The target was large ribosomal subunit protein uL30 from Koribacter versatilis.

Target sequence: MPRTRKKVEVKVAPKGAKLQLKWIRSAIQAPVKHKLVIKGLGFTRLNQVIVREDSPSIRGMVAKVPHLVEIVQQ

Starting minibinder: MRKLSKEELEEIAMALLMAGIEIEGSGYEEKFIEEIEESTYKYFAKRFGSRFARRQVRHMKRFIREYKRKGIIPSAKEAANFLFRKIMEELQ

This is the structural model for those sequences.
Amino acid sequence: MPRTRKKVEVKVAPKGAKLQLKWIRSAIQAPVKHKLVIKGLGFTRLNQVIVREDSPSIRGMVAKVPHLVEIVQQ
Amino acid sequence: MRKLSKEELEEIAMALLMAGIEIEGSGYEEKFIEEIEESTYKYFAKRFGSRFARRQVRHMKRFIREYKRKGIIPSAKEAANFLFRKIMEELQ
Repeated sequence: MPRTRKKVEVKVAPKGAKLQLKWIRSAIQAPVKHKLVIKGLGFTRLNQVIVREDSPSIRGMVAKVPHLVEIVQQ
Repeated sequence: MRKLSKEELEEIAMALLMAGIEIEGSGYEEKFIEEIEESTYKYFAKRFGSRFARRQVRHMKRFIREYKRKGIIPSAKEAANFLFRKIMEELQ
């Protein structure tokens, strides 16, 4: 039997959890690659809280900069 | 004047772009401005020594003061370009 039902079953509504991320420290001193992570997460100002999808990709990005970004409790 | 490698110039440009982003987003709150200035100082002091770093922070302070006096917030690009020009003028 083919696995043709993947399209409609990909809903992640119950798993569509969100992360609140806070940019907590200046990135001026950080290596270029970490500066790019700050931009890639979508931050526009220091101390900003943003909302992103809780995904392995987002968590991987945050894990690269634990000294600059924290996950805040909702 | 000492010439800089392409890599050094690119790293400086990225640091100043980050400074511009942080300045634009600071809302002129003193605690954020102080952290931005300290971070800028540390970045340049490590690479070029404390005297050079103090001059760059002085340029940044002047830039922020002028925009604050006018009641406008600079864009990140505008701040980064100003600070980069000041560095290039010193290094030629």

All structures and binding outcomes here were predicted by a model, not measured.

The first mutant was M14E/I21S/Y43F. In the starting binder, our initial baseline, Met14 rested on the target's Val32, Ile21 on its Trp23 and Lys39, and Tyr43 on its Gln29. The mutations were predicted to preserve affinity and were not kept. Glu14 and Phe43 retained the same partners, while Ser21 hydrogen-bonded to target Lys39 and the backbone of Thr44, perhaps offsetting the lost packing.

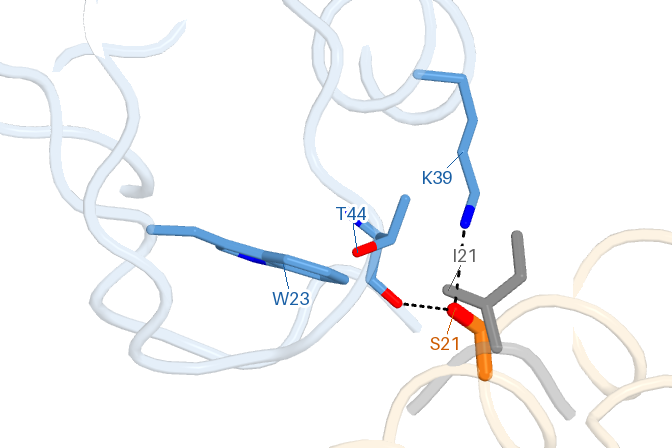
I21S, with the old side chain in gray, the new one in orange, and target Trp23, Lys39 and Thr44 in blue. In every panel, a dashed line is a polar contact in that particular model; some don't hold up in repeat predictions, and the text doesn't count them.

A15W/F32Y/T40M changed binder Phe32, which lay against target Asn47, along with Ala15 and Thr40, which grazed target Ile28 (Ala15 also brushed Lys35). What this produced was far weaker predicted binding. The model found no reliable placement for the binder, so contacts could not explain the loss, though larger side chains may have crowded target Ile28.

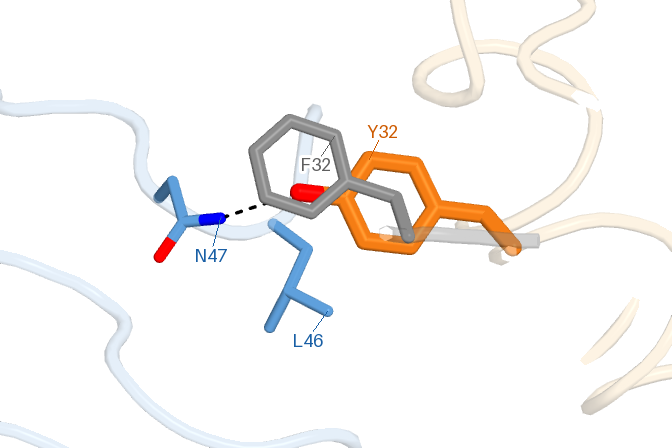
F32Y beside target Leu46 and Asn47.

S39Y/K42T altered the binder's second helix. Ser39 had touched target Ile28 and hydrogen-bonded to Ser26 and the backbone of Gln29, while binder Lys42 leaned on that same glutamine. Incorporating the pair sharply reduced predicted affinity and left the binding geometry uncertain. A tyrosine ring probably could not reproduce serine's close-range hydrogen bonds, although K42T may have contributed.

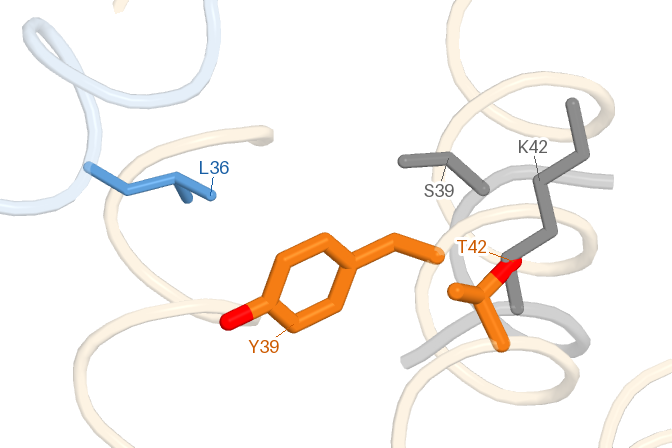
S39Y/K42T, shown with target Leu36.

I21E/I36Q/S39Y replaced that serine again, together with binder Ile21, next to target Trp23 and Lys39, and binder Ile36, just within reach of target Ile28. Modelled binding came out weaker than for the baseline. Glu21 formed a salt bridge with target Lys39, and both Gln36 and Tyr39 met target Ile28. However, the serine's hydrogen bonds vanished and binder Met18 and Ala19 lost hold of Ile28, which plausibly outweighed the gains.

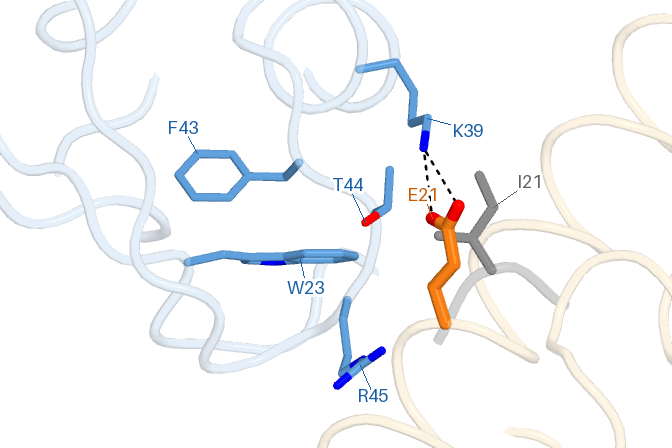
I21E among target Trp23, Lys39, Thr44 and Arg45.

G25R/F32T/E35F involved binder Gly25, which skimmed target Thr44 and Arg45, and Phe32, the partner of target Asn47. It also removed Glu35, which lay along target Arg25 and Ser26 and hydrogen-bonded to the latter's backbone. Predicted binding deteriorated severely, and no dependable complex emerged. Phenylalanine cannot accept that hydrogen bond, one possible cause among the three changes.

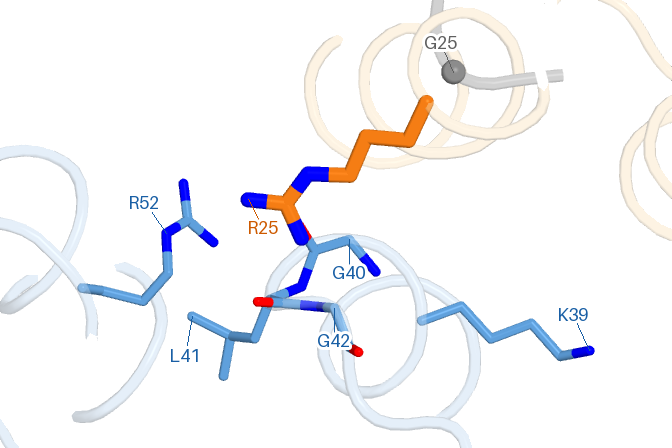
G25R, shown with target Lys39, Gly40, Leu41 and Arg52.

M18Q/I21Q made two hydrophobic binder residues polar. Met18 had nestled among target Trp23, Ala27, Ile28, Lys35 and Ile38, with Ile21 alongside on target Trp23 and Lys39. Put simply, the modelled binder probably stuck less tightly. Gln18 kept every partner except Ile38, but Gln21 made only glancing contact. Thinner hydrophobic packing may have cost more than a new salt bridge between binder Glu24 and target Arg45 returned.

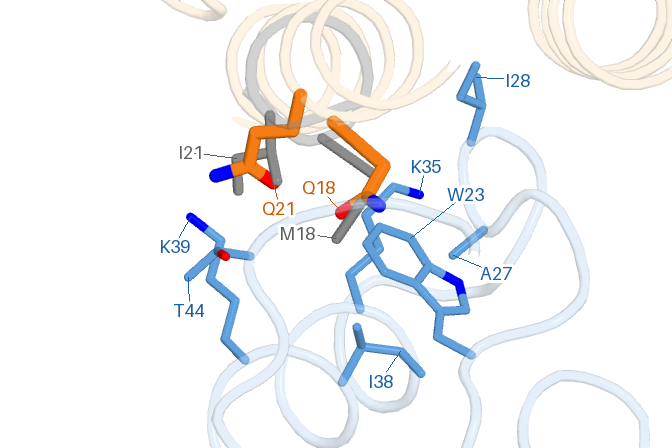
M18Q/I21Q with target Trp23, Ala27, Ile28, Lys35, Ile38 and Lys39.

E22M/T40N replaced binder Thr40, at the edge of target Ile28, and binder Glu22. The glutamate had pressed against target Trp23, Ser26 and Ile28, hydrogen-bonding to Ser26 and the backbone of Ala27. Compared with the baseline, the pair was predicted to reduce affinity greatly. There was no trustworthy structure to inspect, but a methionine would be a poor substitute for a carboxylate in those hydrogen bonds.

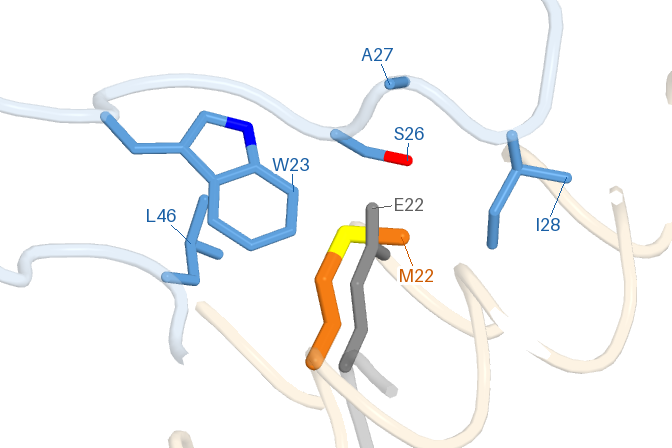
E22M with target Trp23, Ser26, Ala27 and Ile28.

E22I/G25Y/E35Y exchanged both binder glutamates that bonded to target Ser26, plus the glycine near target Thr44 and Arg45. The result was much weaker computed binding, without a convincing bound arrangement. Stripping both carboxylates from around this target loop likely left its polar groups short of partners.

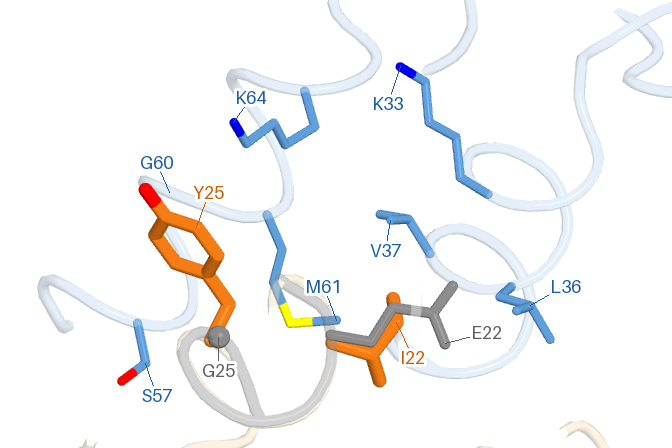
E22I/G25Y, shown with target Lys33, Leu36, Val37 and Met61.

A19L/I21W/I36M kept three binder positions hydrophobic but changed their shapes. Ala19 had sat against target Ile28, Ile36 had just reached it, and Ile21 had covered target Trp23 and Lys39. These mutations lowered predicted affinity. Trp21 spread further, onto target Ile38, Phe43 and Thr44, and Leu19 stayed on Ile28, but binder Ser39 lost its bond to the target's Gln29 backbone. The added bulk may have shifted the binder enough to spoil the fit elsewhere.

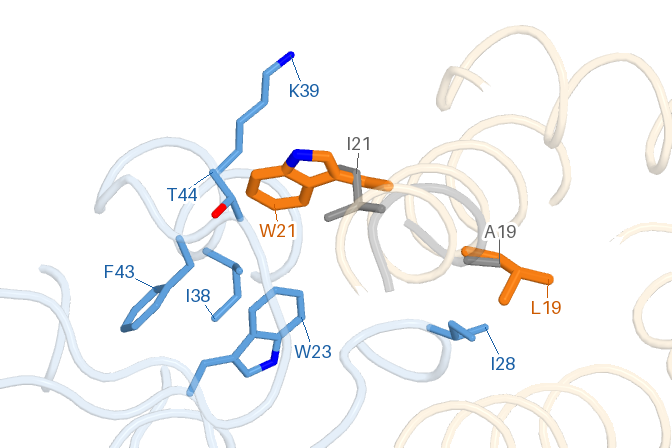
A19L/I21W with target Trp23, Ile28, Ile38, Lys39 and Phe43.

I21L/E22L/S39Y changed the binder's contact with target Trp23 and Lys39, along with two of its hydrogen-bond partners for target Ser26. Binding came out weaker than the baseline's in the prediction, and the binder docked differently. Leu21 met target Met61, Leu22 met target Leu36, Val37 and Met61, and Tyr39 had no consistent partner. This suggested that the polar residues had helped specify where the binder sat.

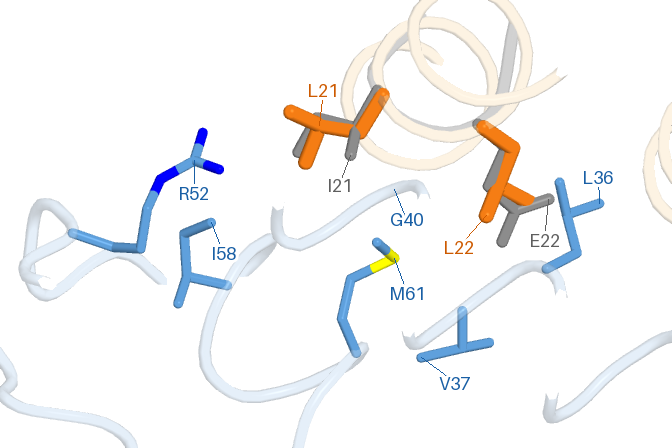
I21L/E22L with target Leu36, Val37 and Met61.

M18W/E22I/S39H again replaced binder Glu22 and Ser39, now with Met18, which had reached from target Trp23 to Lys35 and Ile38. Modelled binding deteriorated badly, and the binder's position became unclear. Losing hydrogen bonds to the target's Ser26 loop while adding two rings nearby was a plausible explanation.

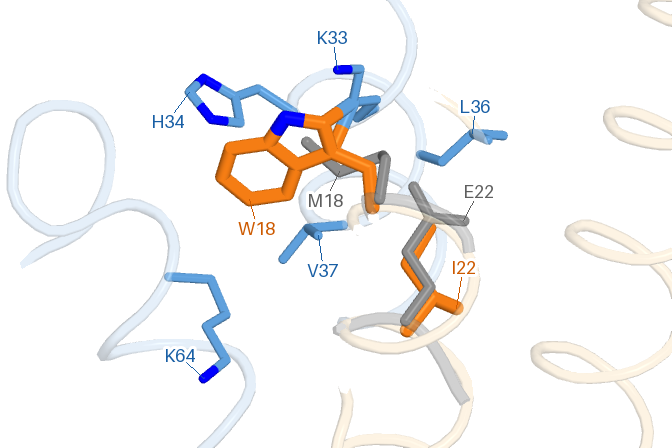
M18W/E22I, shown with target Lys33, His34, Leu36 and Val37.

M18Q/G25R/F32Y revisited binder Met18 by target Trp23, Gly25 by target Thr44 and Arg45, and Phe32 on target Asn47. In short, the binder was predicted to stick about as before, so the baseline stayed. Gln18 lost target Trp23 and Ile38, but Arg25 and Tyr32 both settled against target Arg45, which also gained a salt bridge to binder Glu29. Gains and losses may have cancelled. Evidently G25R and F32Y, each seen earlier in a much poorer mutant, could be tolerated in other company.

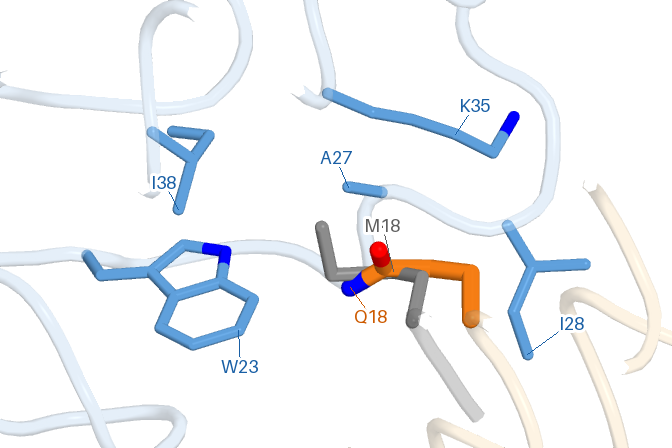
M18Q with target Trp23, Ala27, Ile28, Lys35 and Ile38.

E22H/G25W/S39H put rings in place of two binder residues bonded to target Ser26 and of the glycine near target Arg45. The combination was predicted to cut affinity steeply, and it gave no well-defined complex. Histidine can form hydrogen bonds, so polarity alone seemed insufficient without a suitable shape, although the tryptophan could also have been responsible.

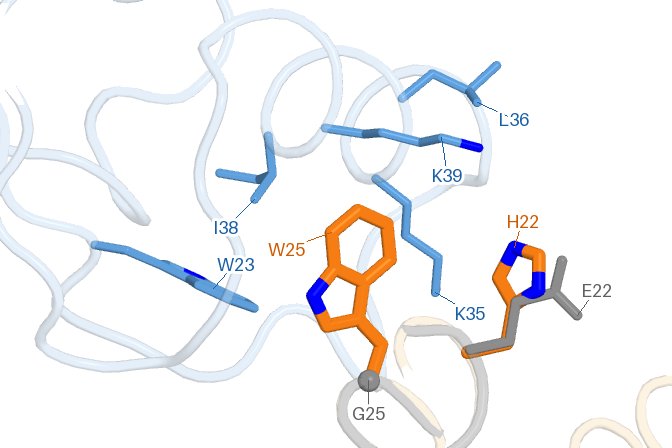
E22H/G25W, shown with target Trp23, Lys35, Leu36 and Lys39.

I21E/S39D introduced two acids into the binder, where Ile21 had touched target Trp23 and Lys39 and Ser39 had engaged target Ser26, Ile28 and Gln29. What it produced was tighter predicted binding, and it became the baseline. Glu21 formed a salt bridge with target Lys39, lay against Trp23 and Thr44, and made a backbone-to-backbone hydrogen bond with Leu46. Asp39 kept a hydrogen bond to target Ser26 and contact with Ile28 and Gln29. Charge pairing may have helped, with the compact aspartate fitting the loop, but neither mutation was tested alone.

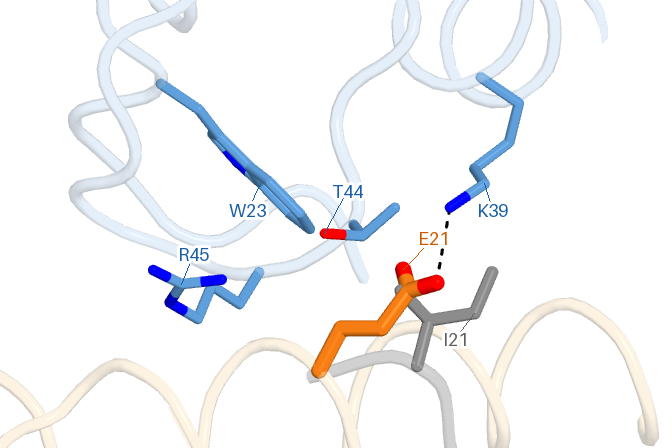
I21E beside target Trp23, Lys39, Thr44 and Arg45.

On that baseline, F32V/D39S/Y43F restored the serine and trimmed two aromatic residues. Binder Phe32 had been touching target Leu46 and Asn47, Asp39 the target's Ser26 loop, and Tyr43 its Ile28. Incorporating these mutations slightly boosted predicted affinity, and all were carried forward. Val32 rested on target Leu46, Phe43 moved to target Gln29, and Ser39 regained its bond to that residue's backbone. Binder Met18 and Ile36 also closed onto target Ile28, so a snugger fit there may have outweighed a few contacts lost along the binder's first helix.

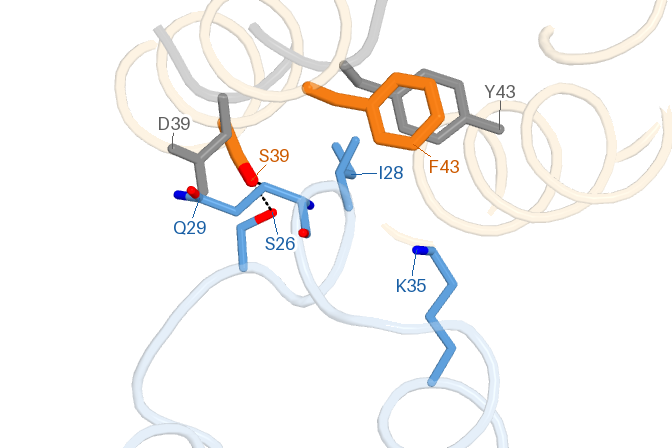
D39S/Y43F with target Ser26, Ile28, Gln29 and Lys35.

E21I/E30P/I87V removed the salt bridge from binder Glu21 to target Lys39 and changed Glu30 and Ile87, in the binder's second and fourth helices, which had no lasting target contact. Computed binding came out about equal to the baseline, which was retained. Ile21 lay against target Trp23 and Lys39, while Pro30 and Val87 stayed off the interface. Hydrophobic packing could apparently stand in for the charge pair.

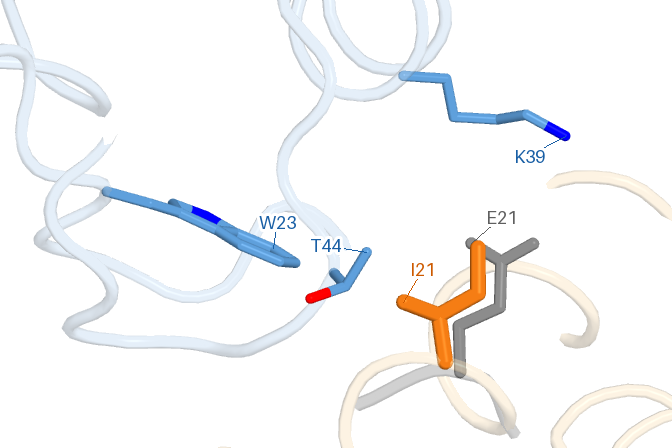
E21I with target Trp23, Lys39 and Thr44.

E21I/E29N/I87V gave up the same salt bridge and repeated I87V, this time alongside a change to Glu29, a binder loop residue with no regular target partner. Predicted binding improved slightly, making this the new baseline. Ile21 touched target Lys39, and neither Asn29 nor Val87 engaged the target. The contacts did not explain the gain. The only differences from the previous mutant were having Asn29 and lacking a proline that might have strained the helix.

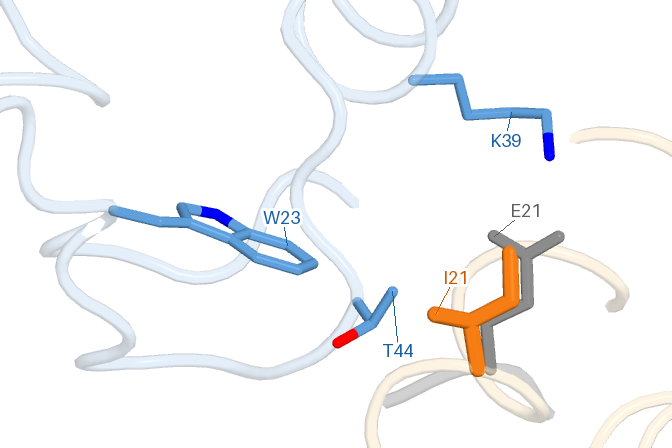
E21I near target Trp23, Lys39 and Thr44.

M18W/S39D/T40Y enlarged three binder residues around target Ile28. Met18 had also contacted target Trp23, Ala27 and Lys35, Ser39 had bonded to target Ser26 and Gln29, and Thr40 had only brushed the isoleucine. Put simply, the mutant was predicted to stick less tightly, and it was dropped. Asp39 made additional hydrogen bonds to the loop and Tyr40 reached target Ile28, but Trp18 lost Ile28 and binder Glu35 lost a salt bridge to target Arg25. Since Asp39 had appeared in an improved mutant, the two large rings were the likelier cause.

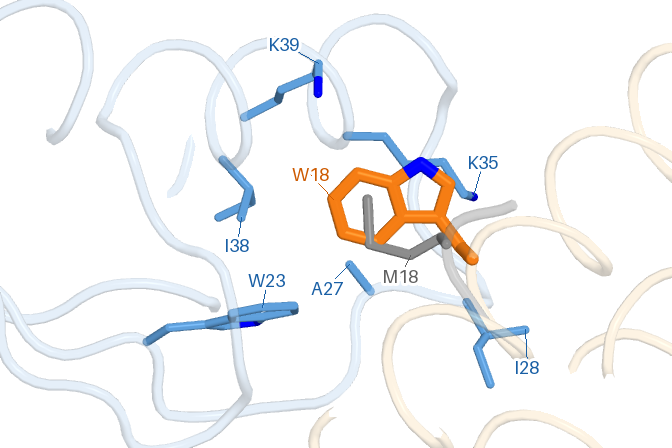
M18W with target Trp23, Ala27, Ile28, Lys35 and Ile38.

The best design overall was therefore the baseline left by E21I/E29N/I87V. With binder positions 21 and 39 back at their original residues, it differed from the start by E29N/F32V/Y43F/I87V. Its predicted binding was far better than the starting design's, and its interface was modelled with confidence.

Final sequence: MRKLSKEELEEIAMALLMAGIEIEGSGYNEKVIEEIEESTYKFFAKRFGSRFARRQVRHMKRFIREYKRKGIIPSAKEAANFLFRKVMEELQ

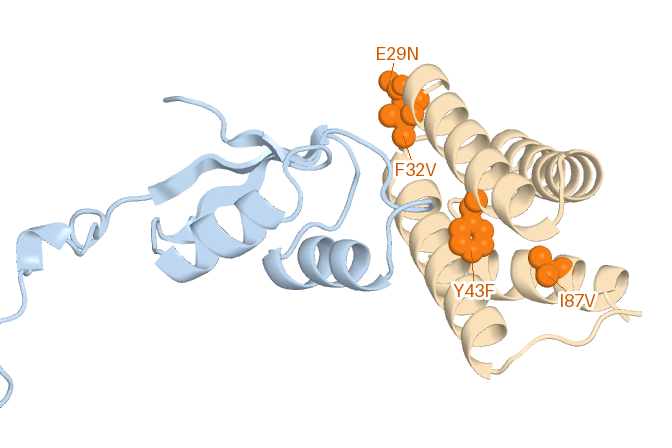
The whole final complex, with the target in pale blue, the binder in pale orange and the side chains that differ from the start as orange spheres.

Taken together, the predictions favored a binder that gripped the target loop from Arg25 to Gln29 with well-placed polar groups. Binder Glu22 bonded to target Ser26 and the Ala27 backbone, and binder Glu35 paired with target Arg25 and the Ser26 backbone. Binder position 39 suited a small hydrogen-bonding residue, either serine or aspartate.

Around that polar center, the predictions favored moderately sized packing residues. Binder Met18 spanned target Trp23, Ala27, Ile28 and Lys35, with Ala19 and Ile36 also enclosing Ile28. Binder Met14 covered target Val32, binder Val32 met target Leu46, and Lys42 and Phe43 lay against target Gln29. Binder position 21 could engage target Lys39 through either isoleucine packing or a glutamate salt bridge.

The changes to avoid, by these predictions, were replacing binder Glu22 or Glu35, putting a ring at position 39, and introducing tryptophan along the contact face of the first helix. Every mutant that altered binder Thr40 also fared worse. Because mutations always came in groups, these were patterns across mutants, with no single residue shown to be the cause.